# Mutating an antibody Fv against a Terapinvirus DUF7213 protein

The antibody Fv covered a largely acidic surface on its target, the DUF7213 domain-containing protein from Terapinvirus. Two helical stretches presented aromatic and nonpolar side chains among charged ones, and the adjoining loops were rich in aspartate and glutamate.

Target sequence: MSSLEEREKAAYEKLHEVVTELTAIRDEMYPLDSSDEAEVPTCWVLCVGYESMPNGQHPGLDGSVTIFPRDGRQPGWKTSGLLGECLSHMEGERE

Starting design: VH: QVQLVQSGAEVKKPGASVKVSCKASGYAFLRYYIHWVRQAPGQGLEWMGYINPYFGSASYHQNFKDRVTMTRDTSISTAYMELSRLRSDDTAVYYCARARGRFSGRSGLNIWGQGTTVTVSS VL: DIVMSQSPSSLSASVGDRVTITCKSSQSLYLGFYQQNGLAWYQQKPGKSPKLLIYWASNLQSGVPDRFSGSGSGTDFTLTISSLQPEDFATYYCQQYYSGSTFGQGTKLEIK

Predicted structure:
Amino acid sequence: MSSLEEREKAAYEKLHEVVTELTAIRDEMYPLDSSDEAEVPTCWVLCVGYESMPNGQHPGLDGSVTIFPRDGRQPGWKTSGLLGECLSHMEGERE
Amino acid sequence: QVQLVQSGAEVKKPGASVKVSCKASGYAFLRYYIHWVRQAPGQGLEWMGYINPYFGSASYHQNFKDRVTMTRDTSISTAYMELSRLRSDDTAVYYCARARGRFSGRSGLNIWGQGTTVTVSS
Amino acid sequence: DIVMSQSPSSLSASVGDRVTITCKSSQSLYLGFYQQNGLAWYQQKPGKSPKLLIYWASNLQSGVPDRFSGSGSGTDFTLTISSLQPEDFATYYCQQYYSGSTFGQGTKLEIK
């Protein structure tokens, strides 16, 4: 019972390590031109989509999504705000 | 050094199109949005839209939505703005400008191109 | 569209004066995720590209003299020049970046 909570905590710590590594890789790939301000990851969310595949057929129309906010306890307003900003970055307004 | 260098002045007839280029240098092109802003003679600044160079997605001001296309070529770190069906009141200086914020269109604009004068006359 | 209204449209002032320029938006510019107001101020001299002065309503851009400051929140914003210098003769614009972007119509500052 408490070992499941310990496993979950450890998994979130691994995710934070990966976020940190990806941030470092991205900063190496896309260097800041100049910065008087340090930037650190302060929030993140992992989004996972699942699909049902009954009987091994093609992916179903039924699916689910889940999110894993930082540490499992990141405030909801931070998570929903982050998702909103990410969506706006991706969608653009052109046909 | 960080800079945006725009293509040269253009003279067009009504009904034509113009495509202005904006070459970025000295920074990671994909990291910062590029905005397009124009200024008619003796007038204020008018925002036209922006492009996310990472995804290639764009957002346009309502007044230009049907006539403007913003694109980029990541291999040469260059953004483009094309305005079609030109009319005389499109005569303006067209600026490209880089967002200050990384990966965000919600930002002040800290690096500006020199401007491209487009003159539309019959 | 968020309308940005600047006042005054023009003003004259003397070297050493304290100058204020206001910008009002048709809706709040407060972005809860950022805990900041999506507003910037620019200076533009004739024949030149605009220069960023202030971002997030009150943050001074690097290389901008500290006689420039920004204040305000929600719908009402102010650019202040604490002691006007001869080189501050220019047109000033506010810009919202809450949703897309919109510039104010500009304020022309003339030095007496």

Binder residues carry the label VH or VL, and numbering is sequential along each chain. All structures and effects described here come from a prediction model and may not reflect real binding. Each variant was made from, and compared with, the working design, meaning the best design up to that point.

## VH R106N

VH Arg106, in CDR-H3, lay against target Glu85 and formed a salt bridge with it. Replacing it with asparagine was computed to be strongly unfavorable. The model no longer placed the Fv with confidence, probably because a short, neutral amide could supply neither the reach nor the charge of arginine.

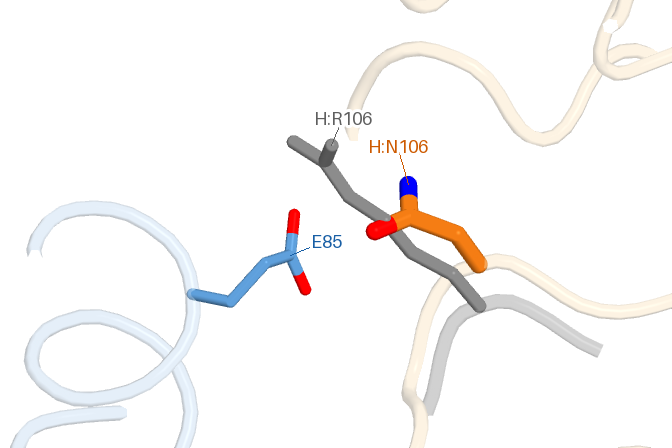
VH R106N is shown with the old side chain in gray, the new one in orange and target Glu85 in blue. Each close-up shows one of several predicted models, with close polar atoms joined by dashes; the description keeps to bonds found in a majority of the models.

## VL Q35Y

VL Gln35, in CDR-L1, only grazed target Trp77. Tyrosine was computed to be neutral and was not kept. Its ring packed against Trp77, but this contact, accompanied by a reshuffling of hydrogen bonds at target Glu93, brought no net predicted gain.

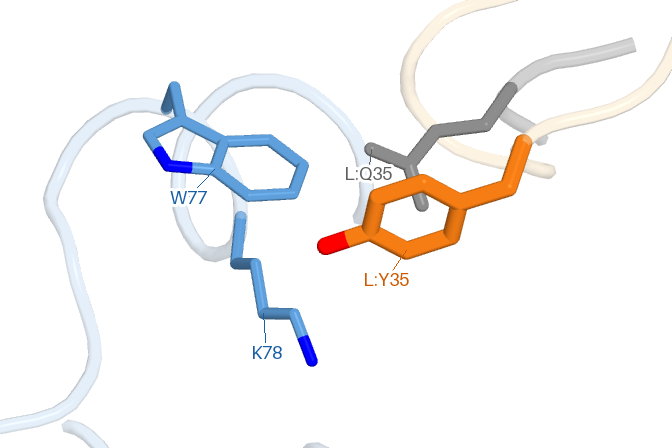
VL Q35Y is shown with target Trp77 and Lys78.

## VL G32Y

VL Gly32, in the same loop, also lay at the fringe of target Trp77. The computed effect of tyrosine was negligible, and glycine stayed. The larger residue still made little contact with Trp77. Elsewhere, VH Tyr60 met target Glu93, while two polar contacts with target Glu37 disappeared.

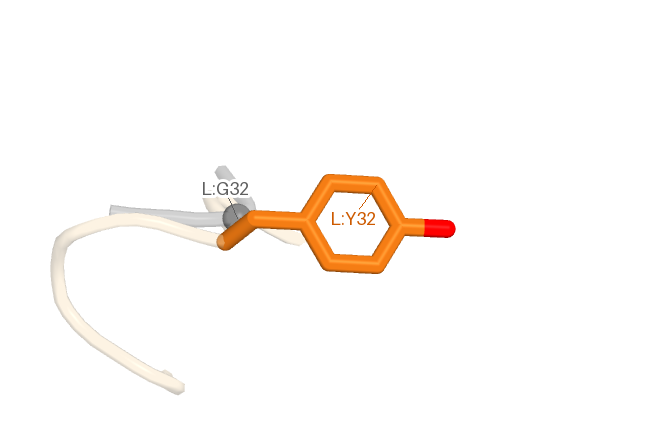
VL G32Y is shown with no target residue close enough to be drawn.

## VH A58T

VH Ala58, in CDR-H2, shared a backbone-to-backbone hydrogen bond with target Glu93. The mutation to threonine was computed to be favorable and entered the working design.

Threonine only brushed target Glu91, Gly92 and Glu93. VH Ser57 gained packing against Glu91, VH Arg31 traded its salt bridge with target Asp27 for a hydrogen bond to the target Pro31 backbone, and VL Tyr55 lost its bond to target Glu37. The β-branched side chain may have adjusted the local backbone, but the contacts did not clearly explain the gain.

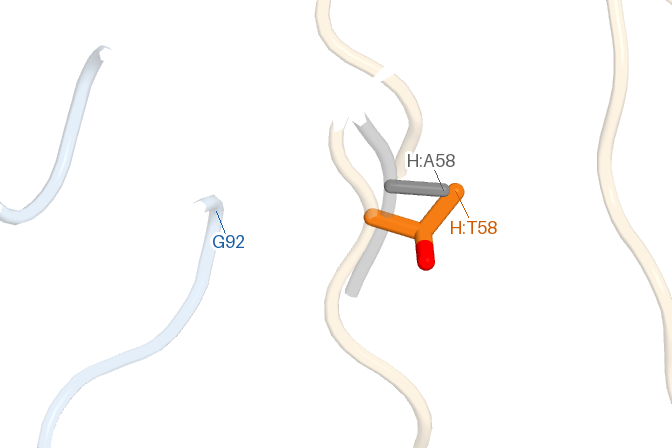
VH A58T is shown beside target Gly92.

## VL F33Q

VL Phe33, in CDR-L1, nestled among target Cys43, Lys78, Gly81, Leu82 and Glu85. Glutamine here was computed to be highly unfavorable, and no reliable arrangement of the complex emerged. A glycine in a helix leaves a hollow that a flat ring can cover, and a flexible, polar amide was probably a poor substitute on this patch.

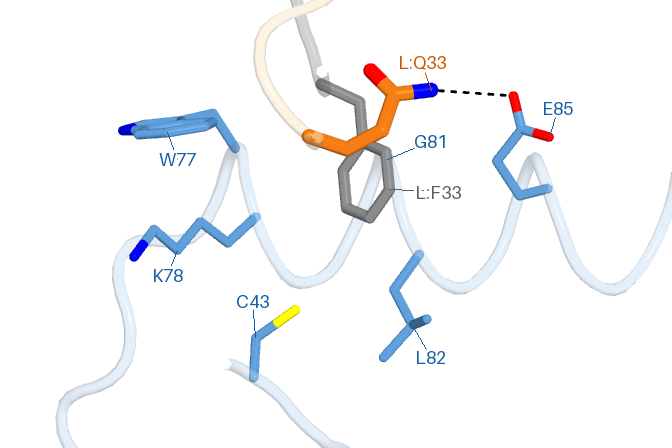
VL F33Q is shown with target Cys43, Trp77, Lys78, Gly81, Leu82 and Glu85.

## VH N52T

VH Asn52, in CDR-H2, made hydrogen bonds to the backbone and side chain of target His89. Threonine was computed to make little difference, so asparagine remained. Threonine scarcely reached His89, and VH Ser57 also lost its bond there. New polar contacts, from VH Arg31 to target Asp27 and from VH Tyr50 to the target Glu93 backbone, may have compensated.

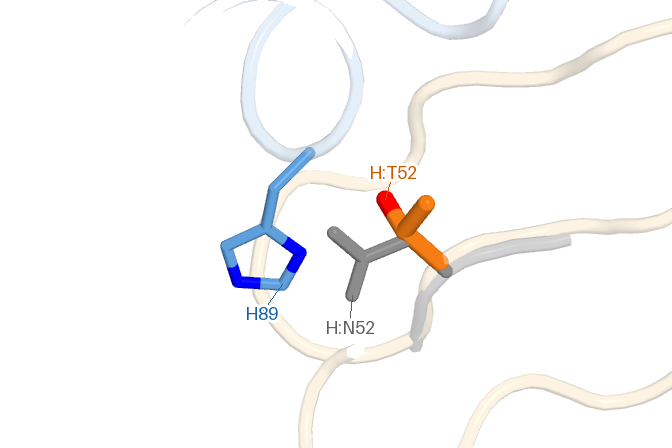
VH N52T is shown beside target His89.

## VL Y55A

The framework residue VL Tyr55 had bonded to target Glu37 at the start but had no stable target contact in the working design. Truncation to alanine was computed to be neutral and was not adopted. Alanine made no lasting contact either, which suggested that the interface did not depend on this ring.

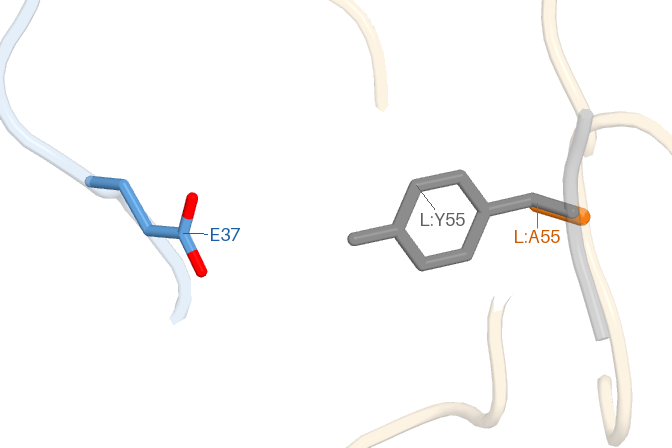
VL Y55A is shown with target Glu37.

## VH R31L

VH Arg31, in CDR-H1, rested on target Tyr30, bonded to the backbones of target Tyr30 and Pro31, and formed a salt bridge with target Asp36. Leucine was computed to be neither favorable nor unfavorable, leaving the working design unchanged.

Leucine preserved only the packing on Tyr30. However, VH Arg98 took over the bridge to Asp36, VH Arg100 packed against target Glu37, and VH Asn110 bonded to target Ser35. The polar contacts of VH Arg31 thus appeared replaceable.

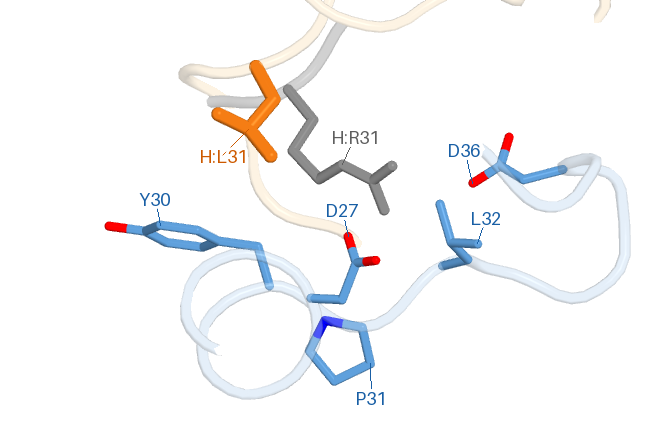
VH R31L is shown with target Asp27, Tyr30, Pro31, Leu32 and Asp36.

## VH R98Y

VH Arg98, at the base of CDR-H3, formed a salt bridge with target Asp33. The tyrosine variant was computed to be unfavorable. The ring found no steady partner, and VH Phe103 lost its packing against target His89. Hydrogen bonds gained elsewhere apparently could not replace a charge pair on this acidic loop.

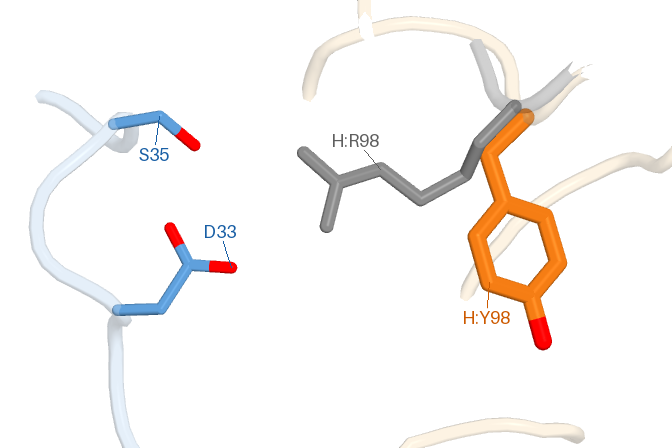
VH R98Y is shown with target Asp33 and Ser35.

## VH G105I

VH Gly105, in CDR-H3, had no consistent contact with the target. Introducing isoleucine was computed to be favorable, and the mutation joined VH A58T in the working design.

The new side chain packed against target Ser88, His89 and Glu93, and VH Arg102 gained a hydrogen bond to the target Tyr30 backbone. Isoleucine probably filled space that glycine had left empty, burying enough surface to outweigh the bonds to the target backbone lost by VH Arg31 and VH Asn52.

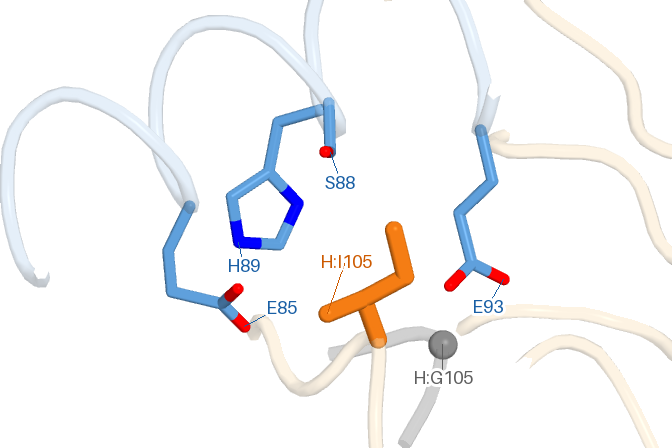
VH G105I is shown with target Glu85, Ser88, His89 and Glu93.

## VL Y34N

VL Tyr34, in CDR-L1, both packed against target Glu85 and hydrogen-bonded to it. Asparagine was computed to be very unfavorable, and the model could not settle on a binding mode. Although asparagine can donate a hydrogen bond, it was probably too short to stand in for the tyrosine hydroxyl, and it lacked the ring's packing surface.

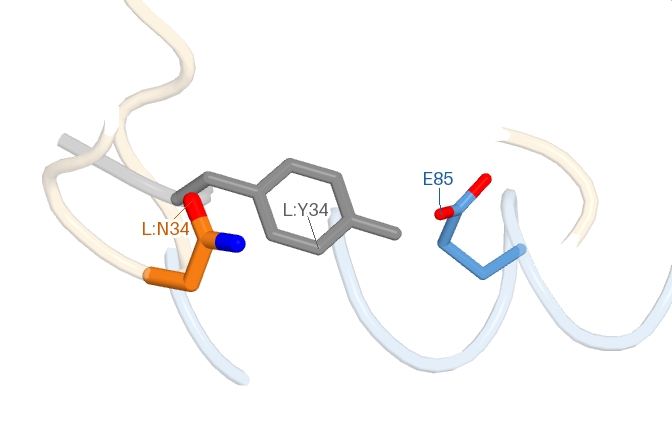
VL Y34N is shown beside target Glu85.

## VH I105H

VH Ile105 lay against target Ser88, His89 and Glu93. Exchanging it for histidine was computed to be unfavorable, so isoleucine stayed. Histidine bonded to Ser88 and still packed against His89, but no longer against Glu93. Nonpolar bulk of the right shape seemed to matter more here than an added hydrogen bond.

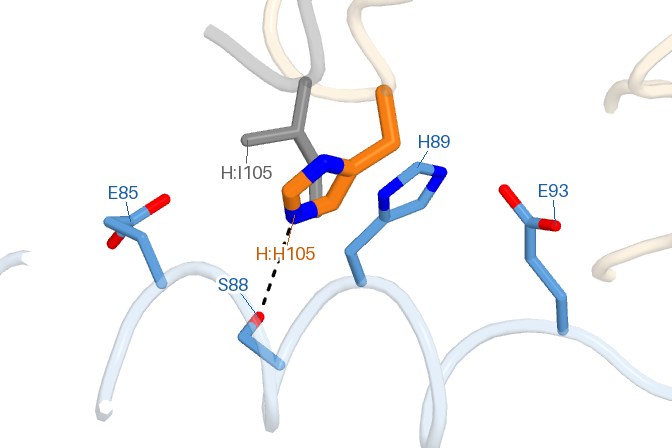
VH I105H is shown with target Glu85, Ser88, His89 and Glu93.

## VH R31G

By this stage, VH Arg31 contacted only target Tyr30, through packing and a hydrogen bond. The change to glycine was computed to be favorable and was carried forward with VH A58T+G105I.

Glycine hardly touched Tyr30, but VH Tyr32 gained a hydrogen bond to the target Pro31 backbone, VH Asn52 regained its bond to the target His89 backbone, and VH Arg102 packed against target Asp27. Since leucine had been neutral in an earlier working design, the gain probably came from extra room or backbone freedom rather than from removing the charge alone.

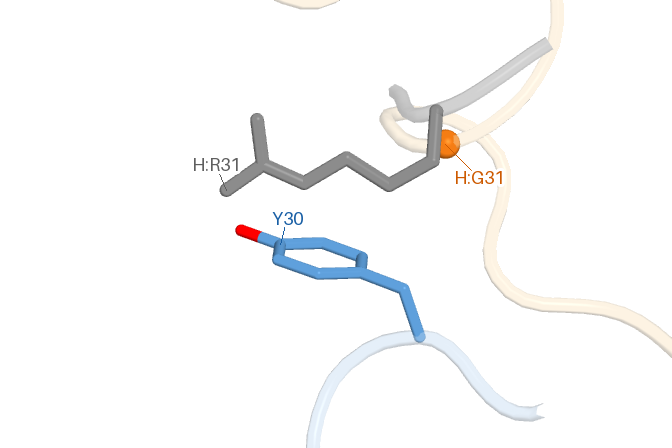
VH R31G is shown beside target Tyr30.

## VH Y54M

VH Tyr54, in CDR-H2, made only glancing contact with target Tyr30. Methionine was computed to be neutral and was not retained. Its flexible side chain did pack against Tyr30, but perhaps added little because other binder residues already covered that ring.

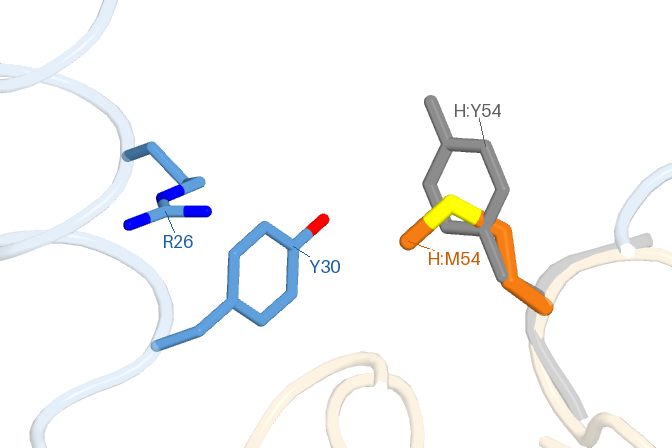
VH Y54M is shown with target Arg26 and Tyr30.

## VH S59K

VH Ser59, in CDR-H2, lay just within reach of target Glu93. Lysine produced no appreciable computed change, and serine was kept. The longer chain packed against Glu93 without forming a salt bridge, while VH Arg102 lost its packing against target Asp27. Placing opposite charges near each other did not ensure that they paired.

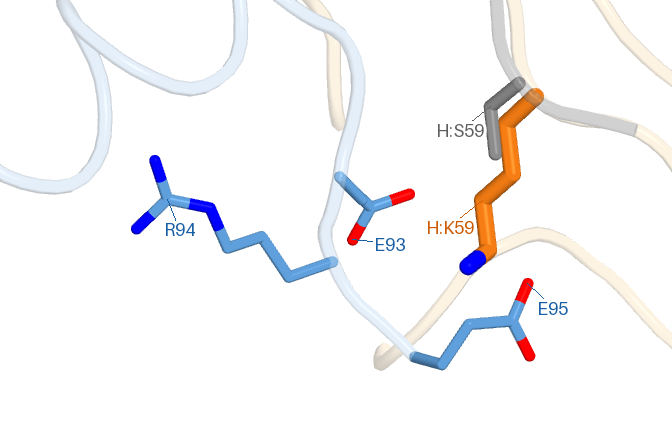
VH S59K is shown with target Glu93, Arg94 and Glu95.

## VH Y54F

VH Tyr54, still at the edge of target Tyr30, was changed to phenylalanine. This removal of the hydroxyl was computed to be neutral, and tyrosine remained. Like methionine, phenylalanine packed against Tyr30, again suggesting that closer contact from this position was worth little.

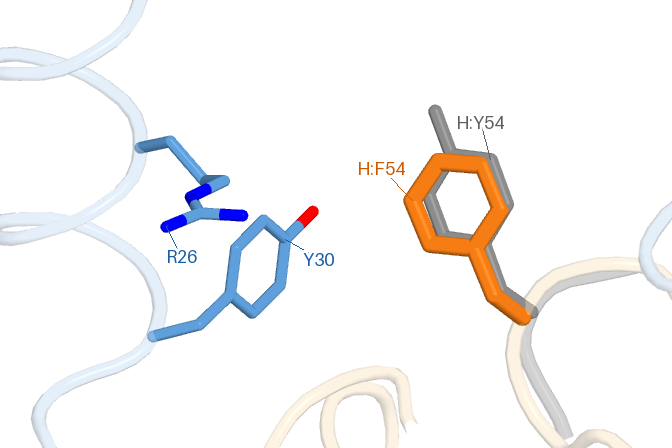
VH Y54F is shown with target Arg26 and Tyr30.

## VH R106F

In the working design, VH Arg106 now formed salt bridges with both target Glu85 and Glu93. Phenylalanine was computed to be unfavorable. It made no persistent contact, and VH Tyr50 and VH Ile105 lost their hold on Glu93. Together with the asparagine variant, this implied that the site needed a long, positively charged side chain, for which bulk alone was no substitute.

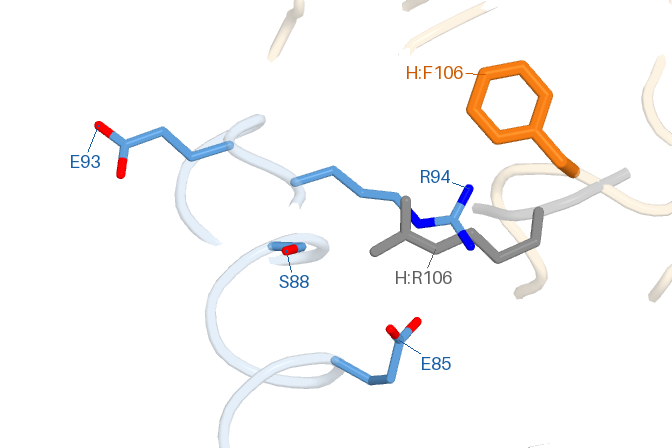
VH R106F is shown with target Glu85, Ser88, Glu93 and Arg94.

## VH S57Y

VH Ser57, in CDR-H2, bonded to the target His89 backbone and lay against target Glu91. The mutation to tyrosine was computed to be unfavorable. The ring reached target Met90, Gly92 and Arg94, but the serine's hydrogen bond was gone, VH Asn52 lost its bond to the His89 backbone, and VH Phe55 no longer packed against His89 or Met90. The larger residue probably made its contacts by displacing its neighbors.

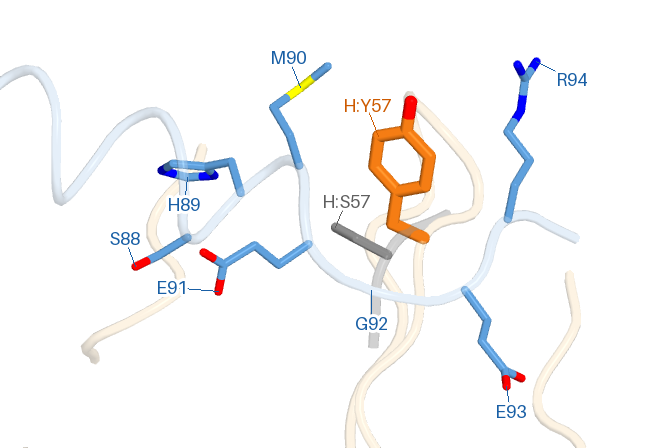
VH S57Y is shown with target residues Ser88 through Arg94.

## VH R31G+A58T+G105I

The best design overall carried these three VH mutations and an unchanged VL. It was computed to be much more favorable than the starting design, with moderate confidence in the predicted interface.

Final design: VH: QVQLVQSGAEVKKPGASVKVSCKASGYAFLGYYIHWVRQAPGQGLEWMGYINPYFGSTSYHQNFKDRVTMTRDTSISTAYMELSRLRSDDTAVYYCARARGRFSIRSGLNIWGQGTTVTVSS VL: DIVMSQSPSSLSASVGDRVTITCKSSQSLYLGFYQQNGLAWYQQKPGKSPKLLIYWASNLQSGVPDRFSGSGSGTDFTLTISSLQPEDFATYYCQQYYSGSTFGQGTKLEIK

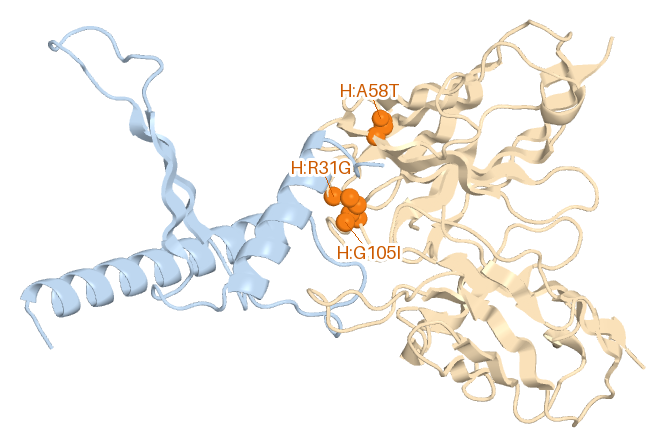
The whole final complex is shown with the target in pale blue, the binder in pale orange and the side chains that differ from the start as orange spheres.

## What the predictions favored against this target

The predictions favored aromatic residues in CDR-L1 and positive charges in CDR-H3. VL Phe33 covered the patch around target Gly81 and Leu82, while VL Tyr34 and VH Arg106 converged on target Glu85. Amide side chains at these three positions caused the largest predicted losses. Arginine was also preferred at VH 98, opposite target Asp33. VH Arg100 and VH Arg102 paired with further acidic residues, although neither was varied.

Around target His89, the model preferred branched, nonpolar isoleucine at VH 105 and small, hydrogen-bonding serine at VH 57. Threonine at VH 58 and glycine at VH 31 were favored despite little direct contact, probably through their effects on other residues. Extra packing from VL 35, VH 54 or VH 59 brought no predicted benefit.

The changes to avoid, by these predictions, were replacing the rings at VL 33 and VL 34 with amides, removing the charge at VH 98 or VH 106, placing a polar ring at VH 105, and crowding CDR-H2 with a bulky residue at VH 57.